# Nanobody edits against an ArsR family transcriptional regulator

The target was an ArsR family transcriptional regulator from Rhodocyclales.

Target sequence: MSTTAEREATRIRRRAILSVLLFADVQTMPVRRLRDELEALYGQVVTVDRVRADVLWLADVGLVRAGADVAALTEDGRDVVLERKPMPGEA

Starting nanobody, numbered sequentially along the chain: QLQLVESGGGLVQAGGSMRLSCAASGTISGLAIGWHRQAPGKQRELVAKIFKGRTAYDDSVKGRFTISRDNTKNTVYLQMNSLKVEDTAVYYCAADDEGGGIPKYWGQGTQVTVSS

Folding the sequences together gives this model.
């Protein structure tokens, strides 16, 4: 039962996660830190569970590697945030 | 409505340096600002991005290009050193105010040509 606004917010948040990882030292960050960075850099206030769900979605489409409540940017993830490839599901 | 205007492009010899400027019509302190480039026959690519004191670079320009900003002048710079022929492209300044990393505002572009 997602609204258009909820789908758009999810799209924006997932791209922001990739962007935060791009700026991270080894392009890797714990999920809790990702939640904190989304608020600090993008003004997005969301739960850790929401971010965890987004990380799992991003991992399923190959843009991050997820493990031990940590996300790492893959080569494909870098290509998406650097606008070399489209985000899956964006026309 | 934010407007972006690039300047500083031109012809330069390989190994040379050039500084591009992106002047904004309004406040940029809360925005992510990037330099993109597009060479003939190639896709546009992000080369450098700056957001709240953090910077990121494409691997092809790391160590050679430096992005910086002056919030008092609402201007973002791209210092390009050790230029190579493959850096030849139109360079665009772009700003993202959504938080998603997709630029909303684009400049008109400035041509950089590196001759061997």
């Amino acid at each position: 039962m997602s609204t258009t606004a909820e789908r758009e917010a999810t799209r924006i948040r997932r791209r922001a996660i990739l962007s935060v990882l791009l700026f991270a030292d080894v392009q890797t960050m714990p999920v809790r830190r990702l939640r904190d960075e989304l608020e600090a850099l993008y003004g997005q206030v969301v739960t850790v569970d929401r971010v965890r769900a987004d990380v799992l979605w991003l991992a399923d489409v190959g843009l991050v590697r997820a493990g031990a409540d940590v996300a790492a940017l893959t080569e494909d993830g870098r290509d998406v945030v650097l606008e070399r490839k489209p985000m899956p599901g964006e026309a | 409505q934010l407007q972006l205007v690039e300047s500083g492009g031109g012809l330069v010899q390989a190994g040379g340096s050039m500084r591009l400027s992106c002047a904004a019509s309004g406040t940029i302190s809360g925005l992510a600002i990037g330099w993109h480039r597009q060479a003939p026959g190639k896709q546009r690519e992000l080369v450098a991005k700056i957001f709240k004191g953090r910077t990121a670079y494409d691997d092809s320009v790391k160590g050679r290009f430096t992005i910086s900003r002056d919030n008092t002048k609402n201007t973002v710079y791209l210092q390009m050193n050790s230029l190579k022929v493959e850096d030849t492209a139109v360079y665009y300044c772009a700003a993202d105010d959504e938080g998603g990393g997709i630029p909303k505002y684009w400049g008109q572009g400035t041509q950089v040509t590196v001759s061997s």

All structures and effects on binding described here were computed, so they are plausible estimates and not measurements.

## Trial 1: D58→I and G99→I

Combining D58→I in CDR2 with G99→I in CDR3 was predicted to be damaging relative to the starting design, the first reference. Neither nanobody could be placed reliably on the target, so no contacts explained the difference. Both edits were dropped.

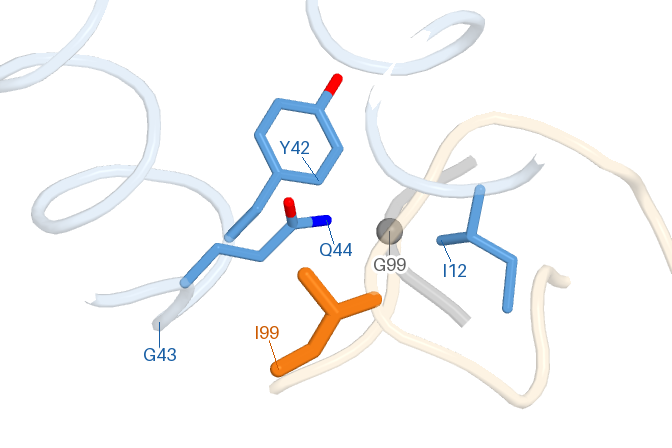
G99→I near target I12, Y42, G43 and Q44, with the old side chain in gray, the new one in orange and target residues in blue. Throughout, dashed lines are the polar contacts of just the one model drawn; the text follows the consensus of the predictions, so the two can differ.

## Trial 2: F51→I and I102→K

F51→I in CDR2 and I102→K in CDR3 were together predicted to be advantageous. The nanobody now took up a defined position, with I51 against target F23 and Y42, and K102 at the edge of target R15 and E90. An aliphatic side chain may have fitted between those aromatic rings more easily than another ring, although this trial did not separate the edits. The variant became the reference.

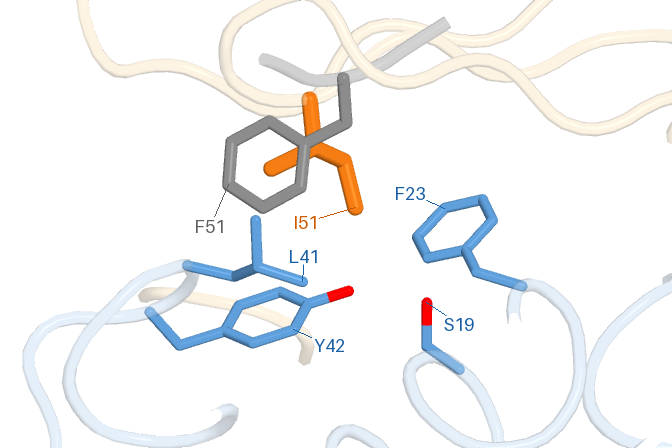
F51→I with target S19, F23, L41 and Y42.

## Trial 3: I51→F

The reversal I51→F was predicted to be damaging. Phenylalanine kept target Y42 but lay against L41 instead of F23. Binder A56 also left target L22, and the salt bridges from binder D58 and D59 to target R84 and R78, respectively, disappeared. The bulkier ring probably displaced the neighbouring stretch of CDR2, and I51 was retained.

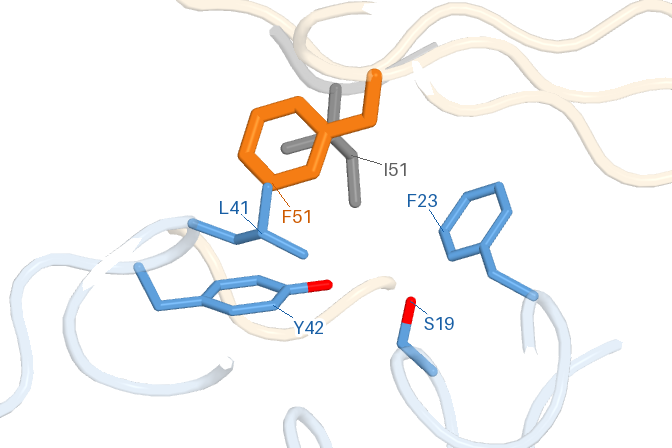
I51→F beside target S19, F23, L41 and Y42.

## Trial 4: G100→K

In CDR3, G100→K was predicted to be damaging. Glycine had skimmed target I12, R15, A16 and Y42, whereas lysine leaned on I12 alone. Binder K49 gained a hydrogen bond to target S19, but A56 lost target L22 and the binder's D58 and D59 salt bridges broke. Making room for a long side chain may have shifted the nanobody. The reference stood.

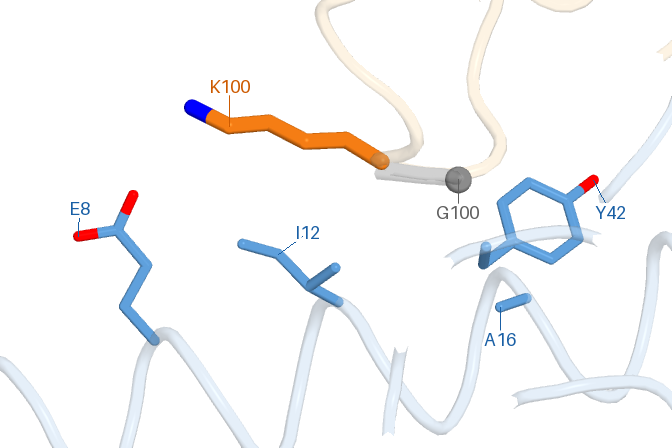
G100→K with target E8, I12, A16 and Y42.

## Trial 5: R54→S and A56→R

The CDR2 pair R54→S and A56→R was predicted to be severely damaging. In the reference, R54 formed a salt bridge with target E37 and rested on target L41, while A56 sat against target L22 and F23. The variant had no reliable binding position. Serine could not supply the charge, and arginine probably crowded a hydrophobic patch suited to alanine. Either could have been responsible, and neither was kept.

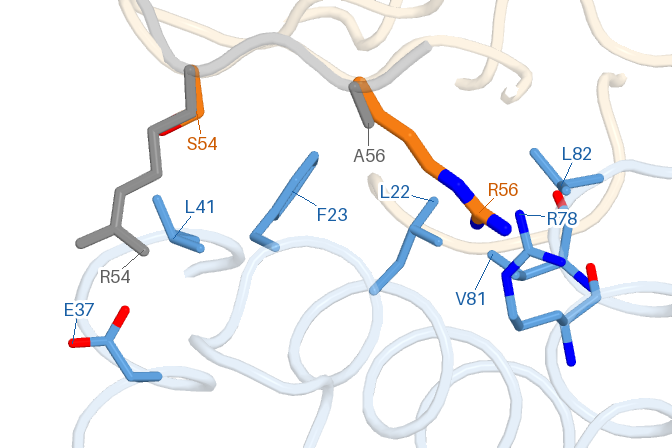
R54→S and A56→R, laid onto the earlier design's pose, with target L22, F23, E37 and L41 among the residues drawn.

## Trial 6: G100→Y and K102→Y

Introducing G100→Y with K102→Y was predicted to be damaging. Light contacts became firmer ones, with Y100 on target I12 and Y102 on target R15 and E83, but binder D59 lost its salt bridge to target R78. The added aromatic surface apparently did not repay the cost of a bulkier loop. Both edits were discarded.

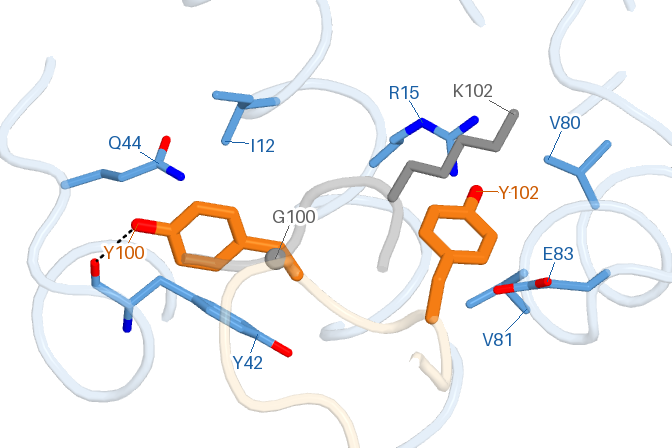
G100→Y and K102→Y among target residues including I12, R15, Y42 and E83.

## Trial 7: E98→P and K102→I

E98→P with K102→I was predicted to be tolerated, leaving the design about level with the reference. Binder E98 had lain against target I12, close to the like charge of target E8; proline only brushed target Y42. I102 made fuller contact than lysine had, covering target R11, I12 and R15. Relief of repulsion and new packing may have been offset by lost contact or a stiffer loop. The reference was unchanged.

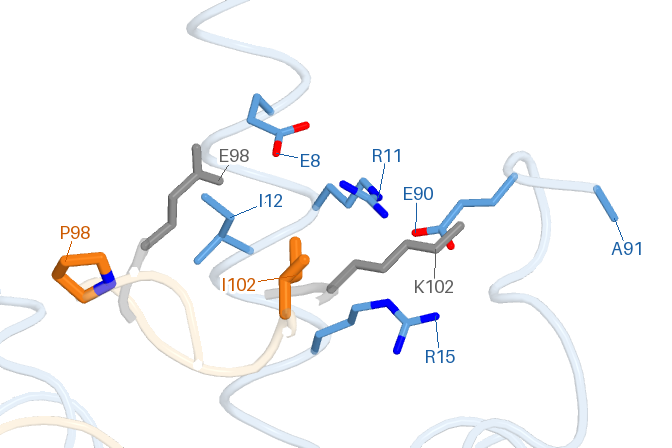
K102→I and E98→P with target E8, R11, I12, R15, E90 and A91.

## Trial 8: T55→I and K102→P

Together, T55→I in CDR2 and K102→P were predicted to be damaging. Threonine had grazed target F23, but isoleucine found no lasting partner. Proline settled against target R15, while binder A56 lost target L22 and binder D59 lost target R78. The losses clustered near position 55, although either edit could have caused them. Neither was carried forward.

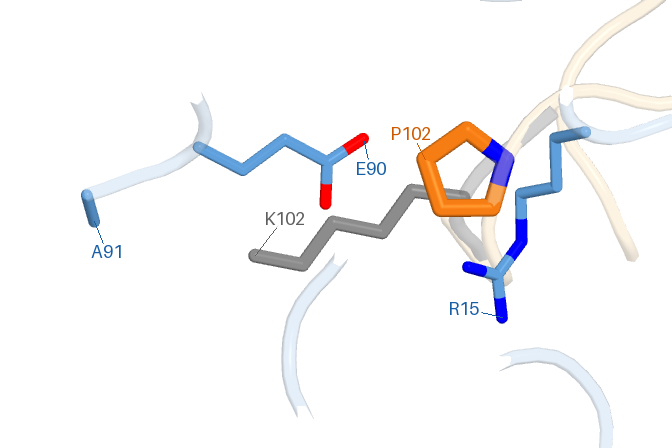
K102→P near target R15, E90 and A91.

## Trial 9: K49→L and G99→N

A strongly damaging effect was predicted for K49→L in CDR2 with G99→N in CDR3. K49 had just reached target S19, and the G99 backbone had formed a hydrogen bond with target Q44. The variant could not be placed with confidence. Leucine removed a polar group near the serine, and asparagine may have disturbed a turn that relied on glycine. Both were rejected, with their separate effects unresolved.

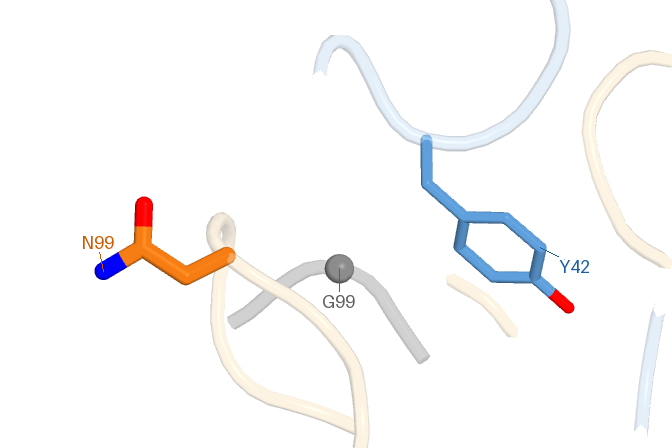
G99→N, laid onto the earlier design's pose, beside target Y42.

## Trial 10: K102→V

On its own, K102→V was predicted to be tolerated, with no clear gain or loss. Valine rested on target R15, where lysine had made only glancing contact with R15 and E90, and binder D59 lost its salt bridge to target R78. This suggested that neither that bridge nor a positive charge at position 102 was essential. The reference kept K102.

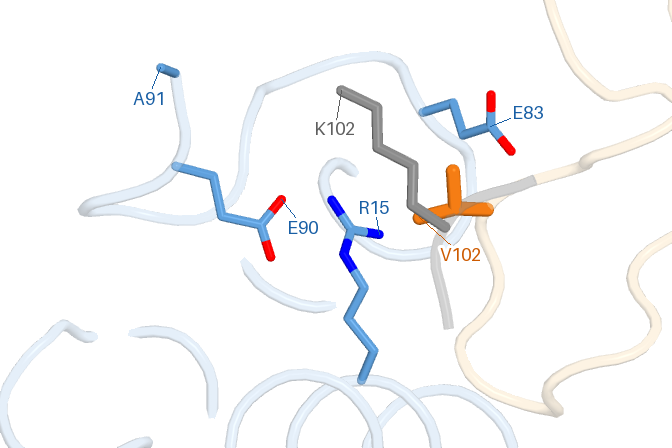
K102→V with target R15, E83, E90 and A91.

## Trial 11: D96→E

D96→E in CDR3 was predicted to be highly advantageous. Aspartate had made no consistent contact, whereas glutamate, longer by a methylene, just reached target Y42. Binder K49 gained a hydrogen bond to target S19, and binder E98 no longer sat close to the like charge of target E8. The direct contact was slight for so large a gain, so the benefit may have come partly from a resettling of the loop. This variant became the reference.

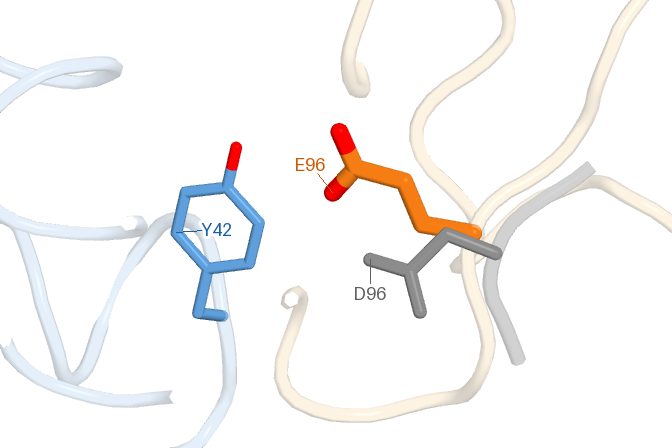
D96→E next to target Y42.

## Trial 12: A56→V and D58→F

Against the new reference, A56→V with D58→F was predicted to be very damaging. Valine kept alanine's contacts with target L22 and F23. Phenylalanine gave up the salt bridge to target R84 without finding another partner, and the backbone hydrogen bond between binder L46 and target L82 also went. The lost charge pair was the more visible explanation, but valine's bulk could have contributed. Both edits were dropped.

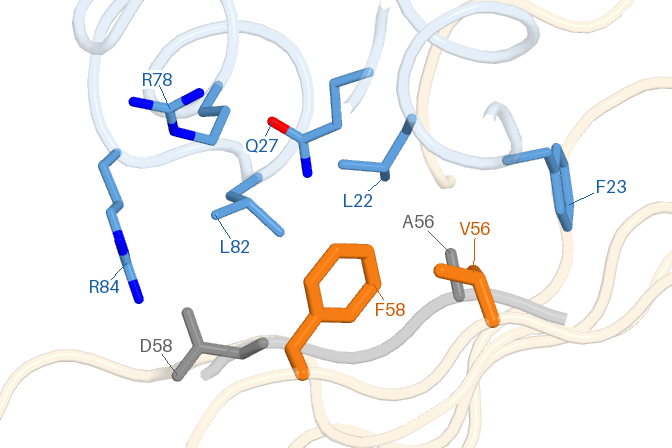
A56→V and D58→F with target L22, F23, Q27, R78, L82 and R84.

## Trial 13: I51→L and G100→S

Pairing I51→L with G100→S was predicted to be strongly damaging. Leucine met target F23, L41 and Y42, as isoleucine did in this reference. Position 100 stayed in light contact with target I12 but exchanged Y42 for R15. Binder K102 gained a salt bridge to target E90 while coming close to the like charge of target R15. The changed contacts suggested a rearranged CDR3, and the pair was not adopted.

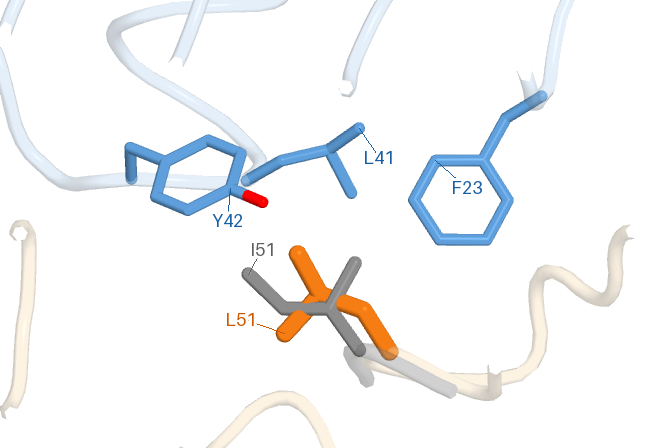
I51→L with target F23, L41 and Y42.

## Trial 14: P103→K

The CDR3 edit P103→K was predicted to be severely damaging. Proline had lightly touched target E83, but lysine held no stable contact despite its complementary charge. Binder K104 formed a salt bridge with that glutamate instead, and K102 no longer rested on target R15. Proline's rigidity had probably helped to shape the loop, and it was retained.

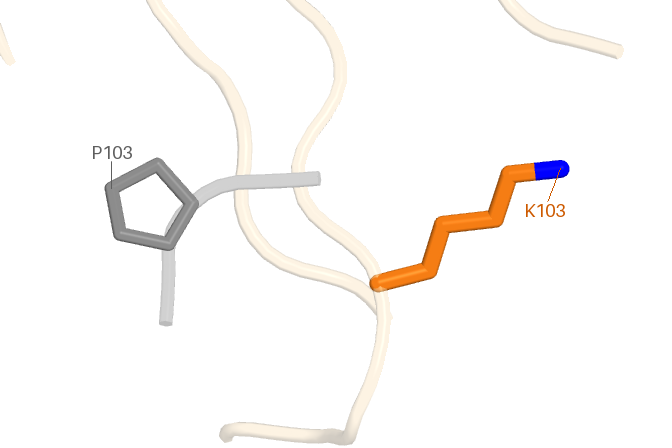
P103→K, with the old binder laid onto the new pose and no target residue close enough to be drawn.

## Trial 15: G99→P

For G99→P, the predicted effect was highly damaging. The backbone hydrogen bond to target Q44 gave way to packing against target I12, A16 and Y42. Binder E98 again approached target E8, and in the framework E45 lost its salt bridge to target R84 and L46 its backbone bond to target L82. Proline lacks an amide hydrogen and restricts the backbone, which may have reshaped the loop and tilted the nanobody. G99 stayed.

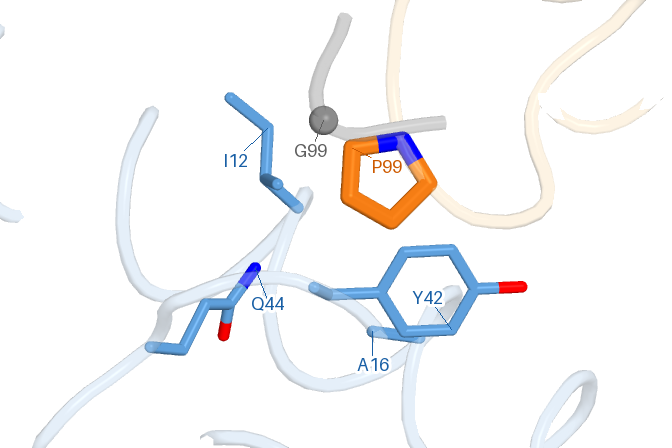
G99→P, with the old binder laid onto the new pose, near target I12, A16, Y42 and Q44.

## Trial 16: I51→F

With E96 now present, I51→F was predicted to be very damaging. The ring contacted target L41 and Y42 but again missed F23. Binder E45 and L46 lost their links to target R84 and L82, and binder K52 lost its hydrogen bond to the backbone of target A40. As in trial 3, phenylalanine seemed too large to let the surrounding interface close. The reference remained in place.

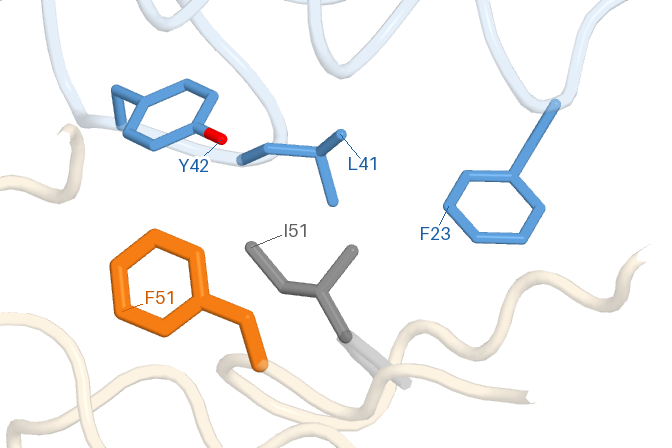
I51→F beside target F23, L41 and Y42.

## Trial 17: I51→L

Made alone, I51→L was predicted to be advantageous and was adopted. Both side chains lay against target F23, L41 and Y42, so the contacts did not explain the gain; leucine's different branching may have fitted better. The variant in trial 13 differed from this one only by G100→S, which identified serine as the damaging part of that pair.

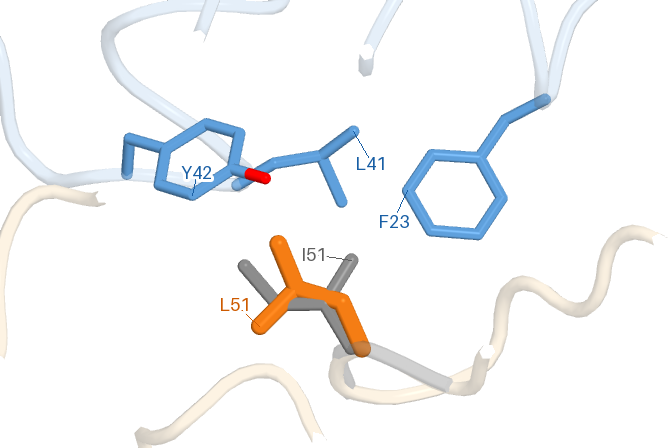
I51→L among target F23, L41 and Y42.

## The resulting design

The best design came from trial 17 and carried F51→L, D96→E and I102→K relative to the start. Together these edits were predicted to be highly advantageous, and the interface was modelled with confidence.

Final sequence: QLQLVESGGGLVQAGGSMRLSCAASGTISGLAIGWHRQAPGKQRELVAKILKGRTAYDDSVKGRFTISRDNTKNTVYLQMNSLKVEDTAVYYCAAEDEGGGKPKYWGQGTQVTVSS

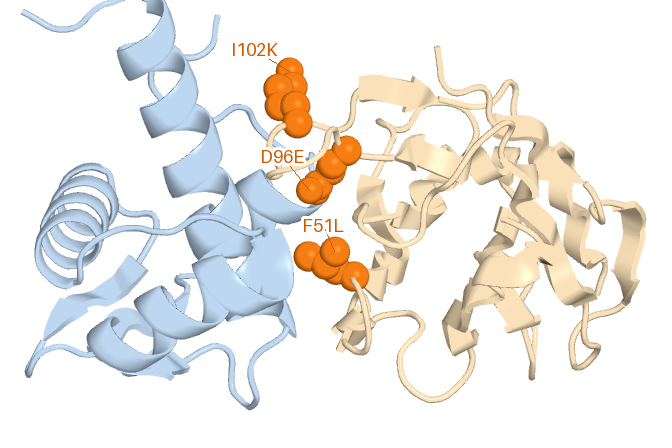
The whole final complex, with the target in pale blue, the binder in pale orange and side chains that differ from the start as orange spheres.

## What this target wants from a binder

The predictions favored a medium-sized aliphatic side chain at binder position 51, against the hydrophobic patch of target F23, L41 and Y42. Leucine did best, followed by isoleucine and then phenylalanine. Around it in the final model, A56 lay on target L22 and F23, R54 paired with target E37, K49 hydrogen-bonded to target S19, and K52 bonded to the backbone of target A40 and L41.

A second anchor involved target R84 and L82. Binder E45 and D58 supplied acidic partners for the arginine, binder Q43 bonded to its backbone, and binder L46 paired backbones with the leucine. Positions 49, 54, 56 and 58 were edited only in pairs, and 43, 45, 46 and 52 never, so the case for keeping each rested mainly on its modelled contacts.

In CDR3, the predictions favored glutamate at 96, which hydrogen-bonded to target Y42 in the final model, glycine at 99 with its backbone bond to target Q44, glycine at 100 and proline at 103. Position 102, beside target R15, was more permissive and accepted lysine or valine, as well as isoleucine alongside E98→P. The predictions argued against phenylalanine at 51, replacing either glycine or P103, and gaining local packing at the expense of the CDR2 and framework contacts.